# A nanobody against a Paraburkholderia RNase A-like domain

The binder covers a surface of helices, strands and loops on an RNase A-like domain-containing protein from Paraburkholderia. Every structure and binding effect described here is computed, not measured.

Target sequence: MEHEARTLNGTGGHTLLKHVGKDEAWLRQRLKDEPWIPAATSFKDQRTAERAISEVMMADADRIRLWARSTGMRAPLRITKHVSEDIGYGIVRKTGGLVMGNKVLVVLKGETYNGMPYYVLTAFVDL

Starting nanobody: DVQLQASGGGSVQAGGSLRLSCVASQNTDDFDSIGWYRQVPGSQRERVALIYLDEIFYAGSVEGRFTISRDNAKNSIYLQMNNLKPEDSAVYYCRAYDDGAYWGQGTQVTVSS

Structure prediction before any mutation:
């Protein structure tokens, strides 16, 4: 079963562009602009991000199915998983260095989108 | 272009409550972060409350008294401010971030002793 991220600005891919292919200068500026975040991260590229998200979704498919069947308002589902390869990088605020990462956080929102009772709200490399 | 419109400020006595609203021109889930800042004249804007990737953070000085919430159907966030103190007096700003920062117009909160 295919899982898709929602198009944020109605044009497709904008959320993935914010979390894909960012250079070191961009990551450091983000840490300045967002003083509360513990790290600024990026996936290597679009294909890698899609593959990592799919791996996470397949690994937790039963948990996602149970969450999606809950009645009433559902809290977003946050799934953190290590995947099989380095899929991105980032800068951790406390250490300041650029490091590779293979842990992914996927956040699902329980609102109907494209015939599914949920969609991928966001995903990022978790450091 | 993102537009943010904050409202709900006013004057109250210490111990009182106010509820601020911020309406965005798009779904608030579209932002990596969205929340509230405040500024006292002569000082820098300080962070008050933030929703970052659906996780909520508060400044220590307001924790337990203020509650940020979201209503996706109305493209809005709110700040419920209870047990207000004179030191909470400030201009409050709504801020969103995705690939840069967007700021709303300020709304004045005045808490008299």
């Amino acid at each position: 079963m295919e899982h898709e991220a929602r198009t944020l600005n109605g044009t497709g891919g904008h959320t993935l562009l914010k979390h894909v292919g960012k250079d070191e200068a961009w990551l450091r500026q983000r840490l300045k602009d967002e003083p509360w975040i513990p790290a600024a991260t990026s996936f290597k590229d679009q294909r890698t991000a899609e593959r990592a998200i799919s791996e996470v979704m397949m690994a937790d498919a039963d948990r996602i199915r149970l969450w999606a069947r809950s009645t009433g308002m559902r809290a977003p589902l946050r799934i953190t998983k290590h995947v099989s390869e380095d899929i991105g990088y980032g800068i951790v605020r406390k250490t300041g260095g650029l490091v590779m990462g293979n842990k992914v956080l996927v956040v699902l929102k329980g609102e109907t989108y494209n015939g599914m009772p949920y969609y991928v709200l966001t995903a990022f490399v978790d450091l | 272009d993102v537009q943010l419109q904050a409202s709900g400020g006013g004057s109250v006595q210490a111990g009182g409550s106010l509820r601020l609203s911020c309406v965005a021109s798009q779904n608030t889930d579209d932002f990596d972060s969205i929340g509230w800042y405040r500024q006292v004249p002569g000082s820098q804007r300080e962070r008050v409350a933030l929703i970052y990737l659906d996780e909520i953070f508060y400044a220590g000085s307001v924790e337990g008294r203020f509650t940020i919430s979201r209503d996706n159907a109305k493209n809005s966030i709110y700040l419920q401010m209870n047990n207000l103190k004179p030191e909470d007096s400030a201009v409050y700003y709504c801020r969103a971030y995705d690939d840069g920062a967007y700021w709303g117009q300020g709304t004045q909160v005045t808490v008299s002793s």

Numbering runs sequentially along each chain rather than following an antibody scheme. Each candidate is made from the baseline, the best design so far, and compared with it.

## The sheet and the basic helical patch

Which binds more tightly, the baseline or a candidate with D54E in CDR2?

Prediction: Neither; they look equivalent, and the baseline stays. The binder's Asp54 rests against target Pro76 and Leu121. The longer glutamate also reaches target Val107 and forms a salt bridge with Lys109, without any evident benefit.

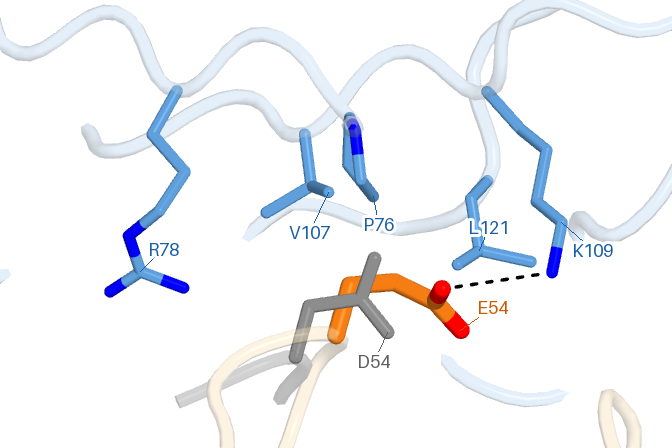
D54E near target Pro76, Val107, Lys109 and Leu121, with the old side chain gray, the new one orange and target residues blue. Dashes in these pictures mark polar contacts in a single prediction; the description keeps to bonds found in a majority of the models.

Is binding gained or reduced with D32W in CDR1 and D99V in CDR3?

Prediction: Greatly reduced, so both are dropped. The binder's Asp32 forms salt bridges with target Lys18 and Arg30 and a hydrogen bond with His19, while its Asp99 engages target Lys22 and Trp26. The candidate cannot be placed reliably. Removing two acids from a basic patch is a plausible cause, though their effects cannot be separated.

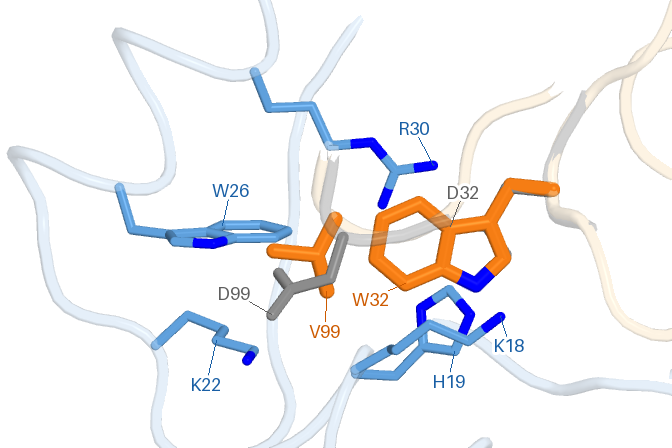
D32W and D99V, overlaid on the baseline's pose, near target Lys18, His19, Lys22, Trp26 and Arg30.

After N27D in CDR1 and D54Y, how well does the nanobody bind?

Prediction: Probably about as well as before; neither is kept. Binder position 27, previously without a stable contact, gains a salt bridge to target Lys109. The binder's Tyr54 keeps target Leu121 and exchanges Pro76 for Val107. Again, a new ion pair with that lysine brings no net advantage.

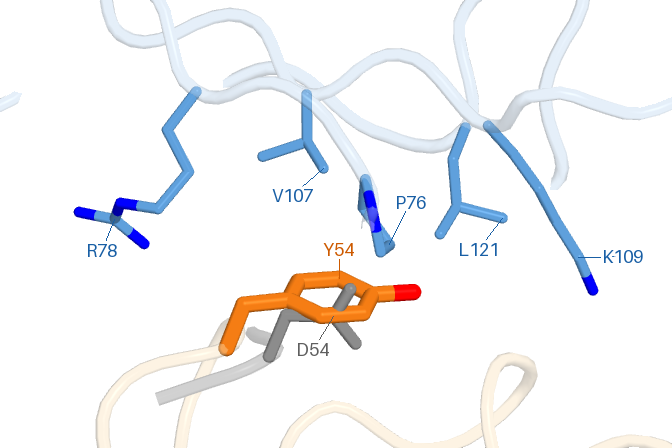
D54Y near target Pro76, Val107 and Leu121.

## CDR3 and the tip of CDR2

Does Y97K in CDR3 hurt binding?

Prediction: Yes, severely, and it is discarded. The binder's Tyr97 lies against target Arg30, Asp33 and Glu34 and hydrogen-bonds to Asp33. Lysine might seem to suit the two acids, yet no dependable pose emerges. The site probably needs the ring's broad face, and the target's arginine may repel a positive charge.

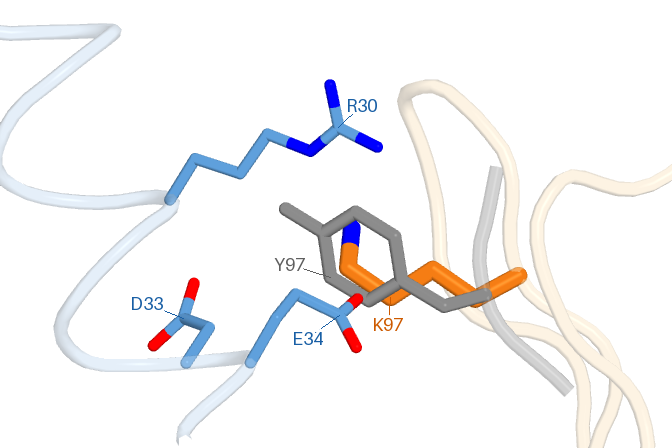
Y97K near target Arg30, Asp33 and Glu34.

What does D98Y in CDR3 do to target engagement?

Prediction: It probably strengthens it, and this candidate becomes the baseline. The binder's Asp98 touches target Lys18 without forming a salt bridge. Tyrosine covers both that lysine and target Thr15, suggesting that surface matters more than charge here. Elsewhere, binder Asp54 comes against target Lys109, and binder Asp32 nears the like-charged target Glu34.

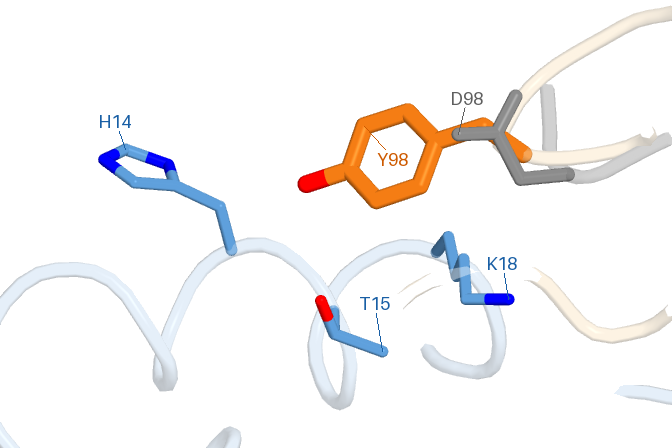
D98Y near target His14, Thr15 and Lys18.

Would L53I in CDR2 be preferred over the baseline?

Prediction: Yes, it binds better and is carried forward. The binder's Leu53 touches target Phe124 and makes a backbone hydrogen bond with Arg78. Isoleucine gives up that bond but meets target Val107, Thr122 and Phe124, so its branched shape seems to fit the sheet more closely. The neighboring binder Asp54 switches its salt bridge from target Lys109 to Arg78.

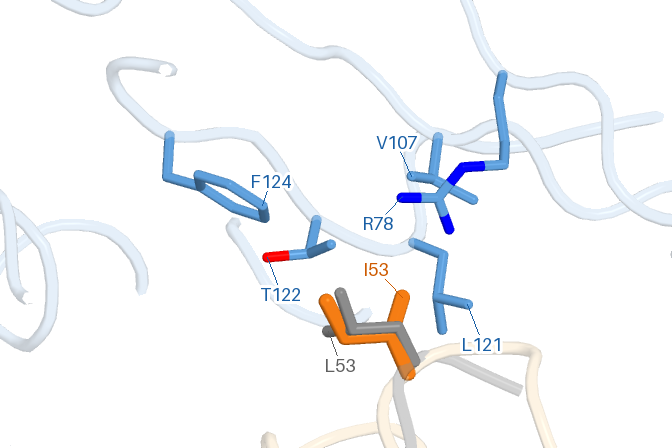
L53I near target Arg78, Val107, Thr122 and Phe124.

Which binds more tightly, the baseline or a candidate with Y97F and A101V in CDR3?

Prediction: The candidate, which becomes the baseline. The binder's Phe97 retains the ring contacts with target Arg30, Asp33 and Glu34 and adds Trp26. Binder Val101 settles against target Asp33, which alanine only grazed. Both add nonpolar contact, and either could be responsible.

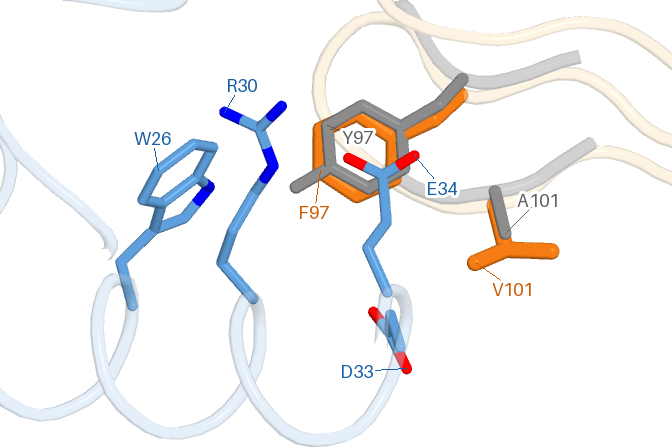
Y97F and A101V near target Trp26, Arg30, Asp33 and Glu34.

Is binding gained or reduced with D99E?

Prediction: Neither, so aspartate stays. In this baseline the binder's Asp99 makes only a backbone hydrogen bond with target Trp26. Glutamate preserves it, touches target Lys18 and pairs with Lys22. Ordering a longer, flexible side chain may offset those additions.

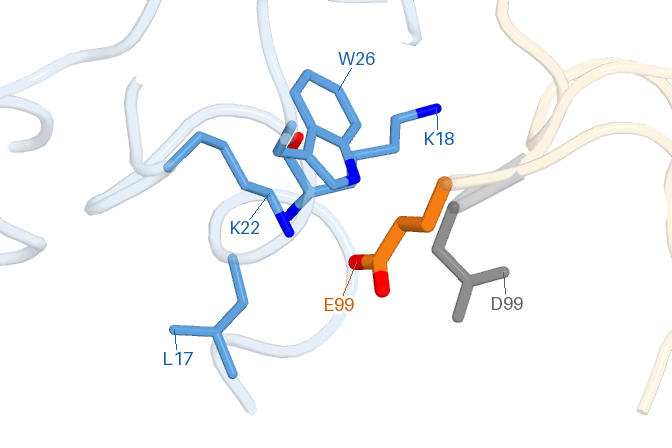
D99E near target Lys18, Lys22 and Trp26.

After D99F, how well does the nanobody bind?

Prediction: Probably less well, and the mutation is dropped. The binder's Phe99 lies against target His14, Leu17 and Lys18, but the backbone bond with Trp26 disappears. Both acids keep that bond, so losing it, or losing negative charge near the target's lysines, may outweigh the new packing.

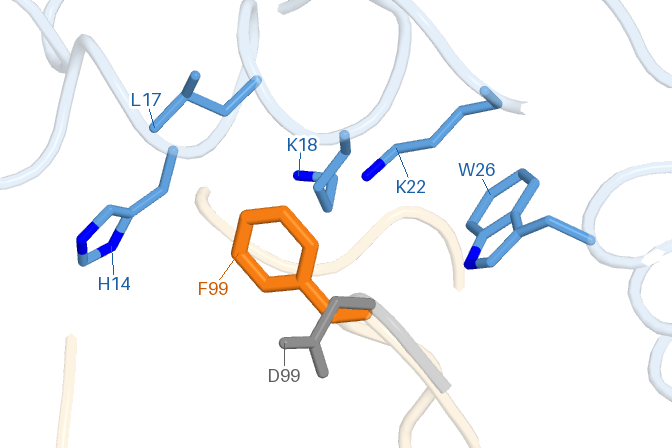
D99F near target His14, Leu17, Lys18 and Trp26.

## Around the target's Trp36 loop

Do L50V, D54E and F57M, all in CDR2, hurt binding?

Prediction: No, they help, and all three enter the baseline. The binder's Val50 keeps leucine's contact with target Trp36, and its Met57 joins in where phenylalanine had no lasting contact. Binder Glu54 trades a salt bridge with target Arg78 for one with Lys109 and adds Leu121, while binder Ile53 recovers the backbone bond with target Arg78. D54E alone looked neutral earlier, so packing around the tryptophan may matter, but no single mutation can be credited.

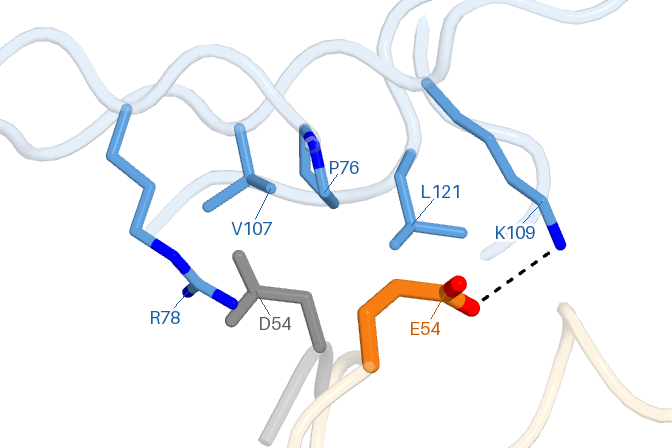
D54E near target Pro76, Arg78, Lys109 and Leu121.

What does S33K in CDR1 do to target engagement?

Prediction: It probably weakens it sharply, so serine stays. The binder's Ser33 hydrogen-bonds to target Glu34. Lysine could in principle pair with that acid, but the complex no longer takes a well-defined arrangement. There may be room only for a short side chain.

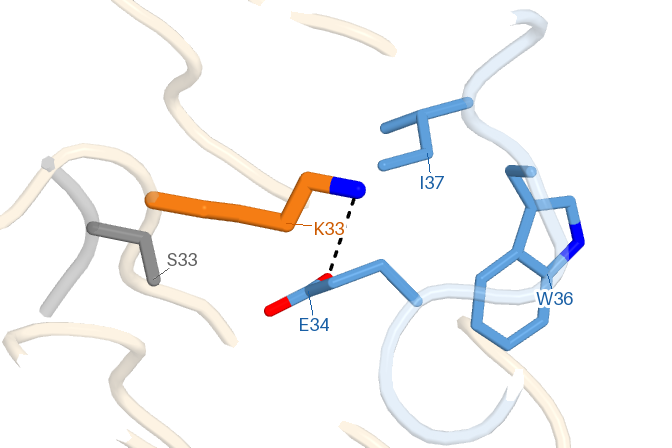
S33K near target Glu34, Trp36 and Ile37.

Would Y52W in CDR2 with F97R be preferred over the baseline?

Prediction: No, the baseline binds far better and stands. The binder's Trp52 touches target Trp36 and Ile37, as tyrosine does. Binder Arg97 gains a salt bridge to target Asp33 but loses Trp26, and binder Asp32, Ile53 and Glu54 each give up a contact. The result echoes Y97K, pointing to a poor fit for positive charge at that position, though the bulkier Trp52 may contribute.

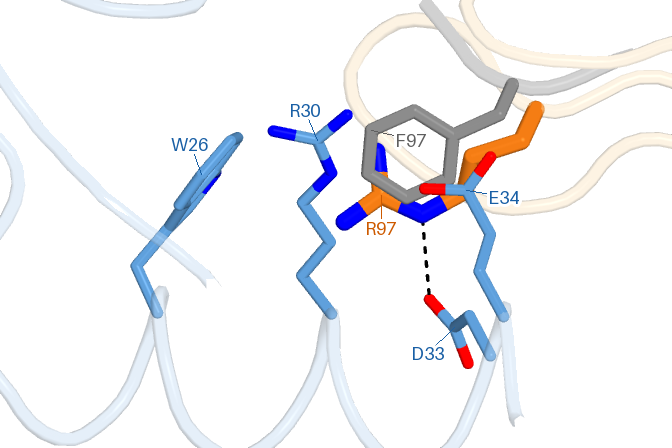
F97R near target Trp26, Arg30, Asp33 and Glu34.

Which binds more tightly, the baseline or the Y52M candidate?

Prediction: The baseline, which is retained. The binder's Met52 still reaches target Trp36 but misses Ile37. Binder Ile53 loses target Phe124 and its bond with Arg78, and binder Asp29 packs less well with target Lys109. The tyrosine ring may help seat the surrounding loops.

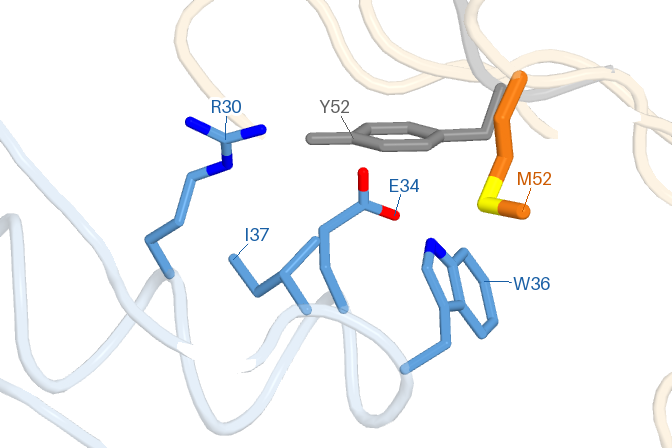
Y52M near target Glu34, Trp36 and Ile37.

Is binding gained or reduced with Y52G?

Prediction: Reduced, so tyrosine stays. Without a side chain, binder position 52 leaves both target Trp36 and Ile37. Binder Ile53 also loses target Val107, and binder Asp29 its hydrogen bond to target Tyr119. As with methionine, removing the ring seems to disturb more than its own contacts.

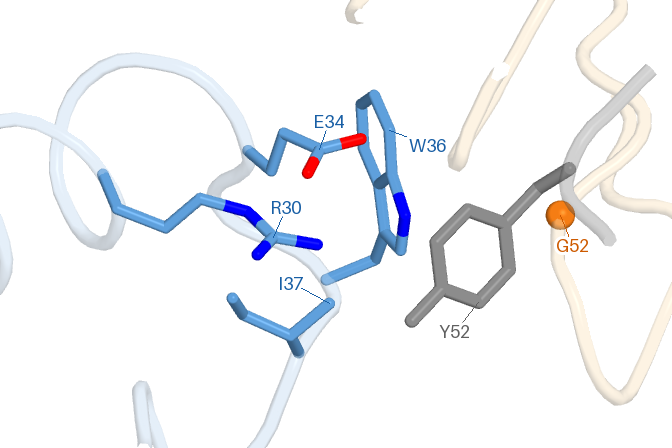
Y52G near target Glu34, Trp36 and Ile37.

## CDR1 and its charged surroundings

After D29G, how well does the nanobody bind?

Prediction: Probably less well; aspartate is kept. The binder's Asp29 forms salt bridges with target Arg6 and Lys109, hydrogen-bonds to Tyr119 and rests on Leu121. Glycine merely brushes the leucine, and binder Ile53 loses its bond with target Arg78. This network appears to be worth the acid's proximity to target Glu111.

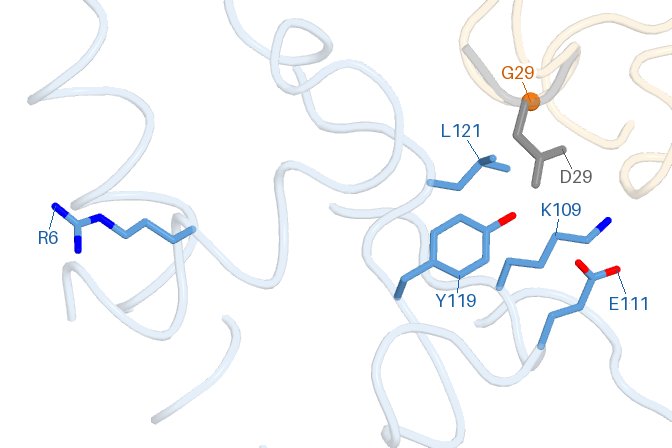
D29G near target Arg6, Lys109, Glu111, Tyr119 and Leu121.

Do N27R and D30Q in CDR1, with R95K in CDR3, hurt binding?

Prediction: Yes, binding suffers, and none is kept. The binder's Arg27 replaces a hydrogen bond to target Arg6 with a salt bridge to Glu111, but sits near the positive Lys109. Binder Gln30 keeps its backbone bond with target Lys18 and adds Thr11. Binder Lys95 holds the backbone of target Asp33 but loses the salt bridge with Glu34. Some packing on the sheet also goes, and the loss cannot be assigned to one mutation.

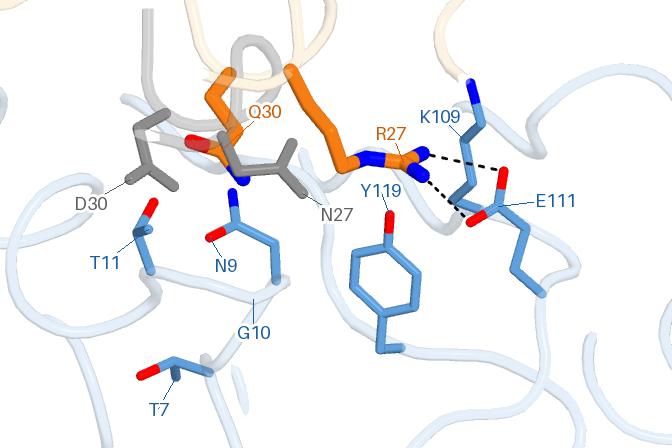
D30Q and N27R near target Thr11, Lys109 and Glu111.

## What the predictions favor

The best design carries L50V, L53I, D54E, F57M, Y97F, D98Y and A101V. Its modelled interface is confident, and it is predicted to bind far better than the starting nanobody.

Final nanobody: DVQLQASGGGSVQAGGSLRLSCVASQNTDDFDSIGWYRQVPGSQRERVAVIYIEEIMYAGSVEGRFTISRDNAKNSIYLQMNNLKPEDSAVYYCRAFYDGVYWGQGTQVTVSS

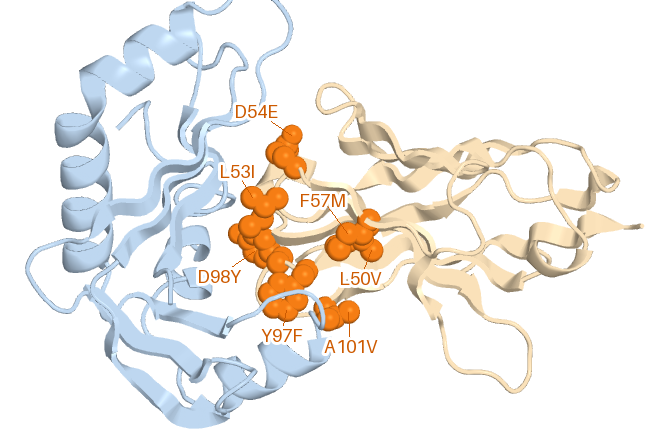
The final complex, with the target pale blue, the binder pale orange and side chains that differ from the start as orange spheres.

The predictions favor shaped nonpolar contacts supported by well-placed acids. On the binder, that means aromatic rings at 97, against the target's Trp26–Glu34 stretch, and at 98, over target Lys18. Isoleucine at binder position 53 suits target Val107, Thr122 and Phe124. Tyrosine at binder position 52 spans target Trp36 and Ile37, with Val50 and Met57 also meeting the tryptophan.

Among the binder's polar residues, they favor Asp29 facing target Arg6 and Lys109, and a small Ser33 beside target Glu34. Binder Asp32 and Arg95 also look worth keeping, although neither is tested alone. Either acid serves at binder position 99, and position 54 appears tolerant.

They argue against lysine at binder position 33, positive charge at 97, phenylalanine at 99, and removing the ring at 52 or the acid at 29. An added salt bridge is not enough on its own to raise predicted affinity.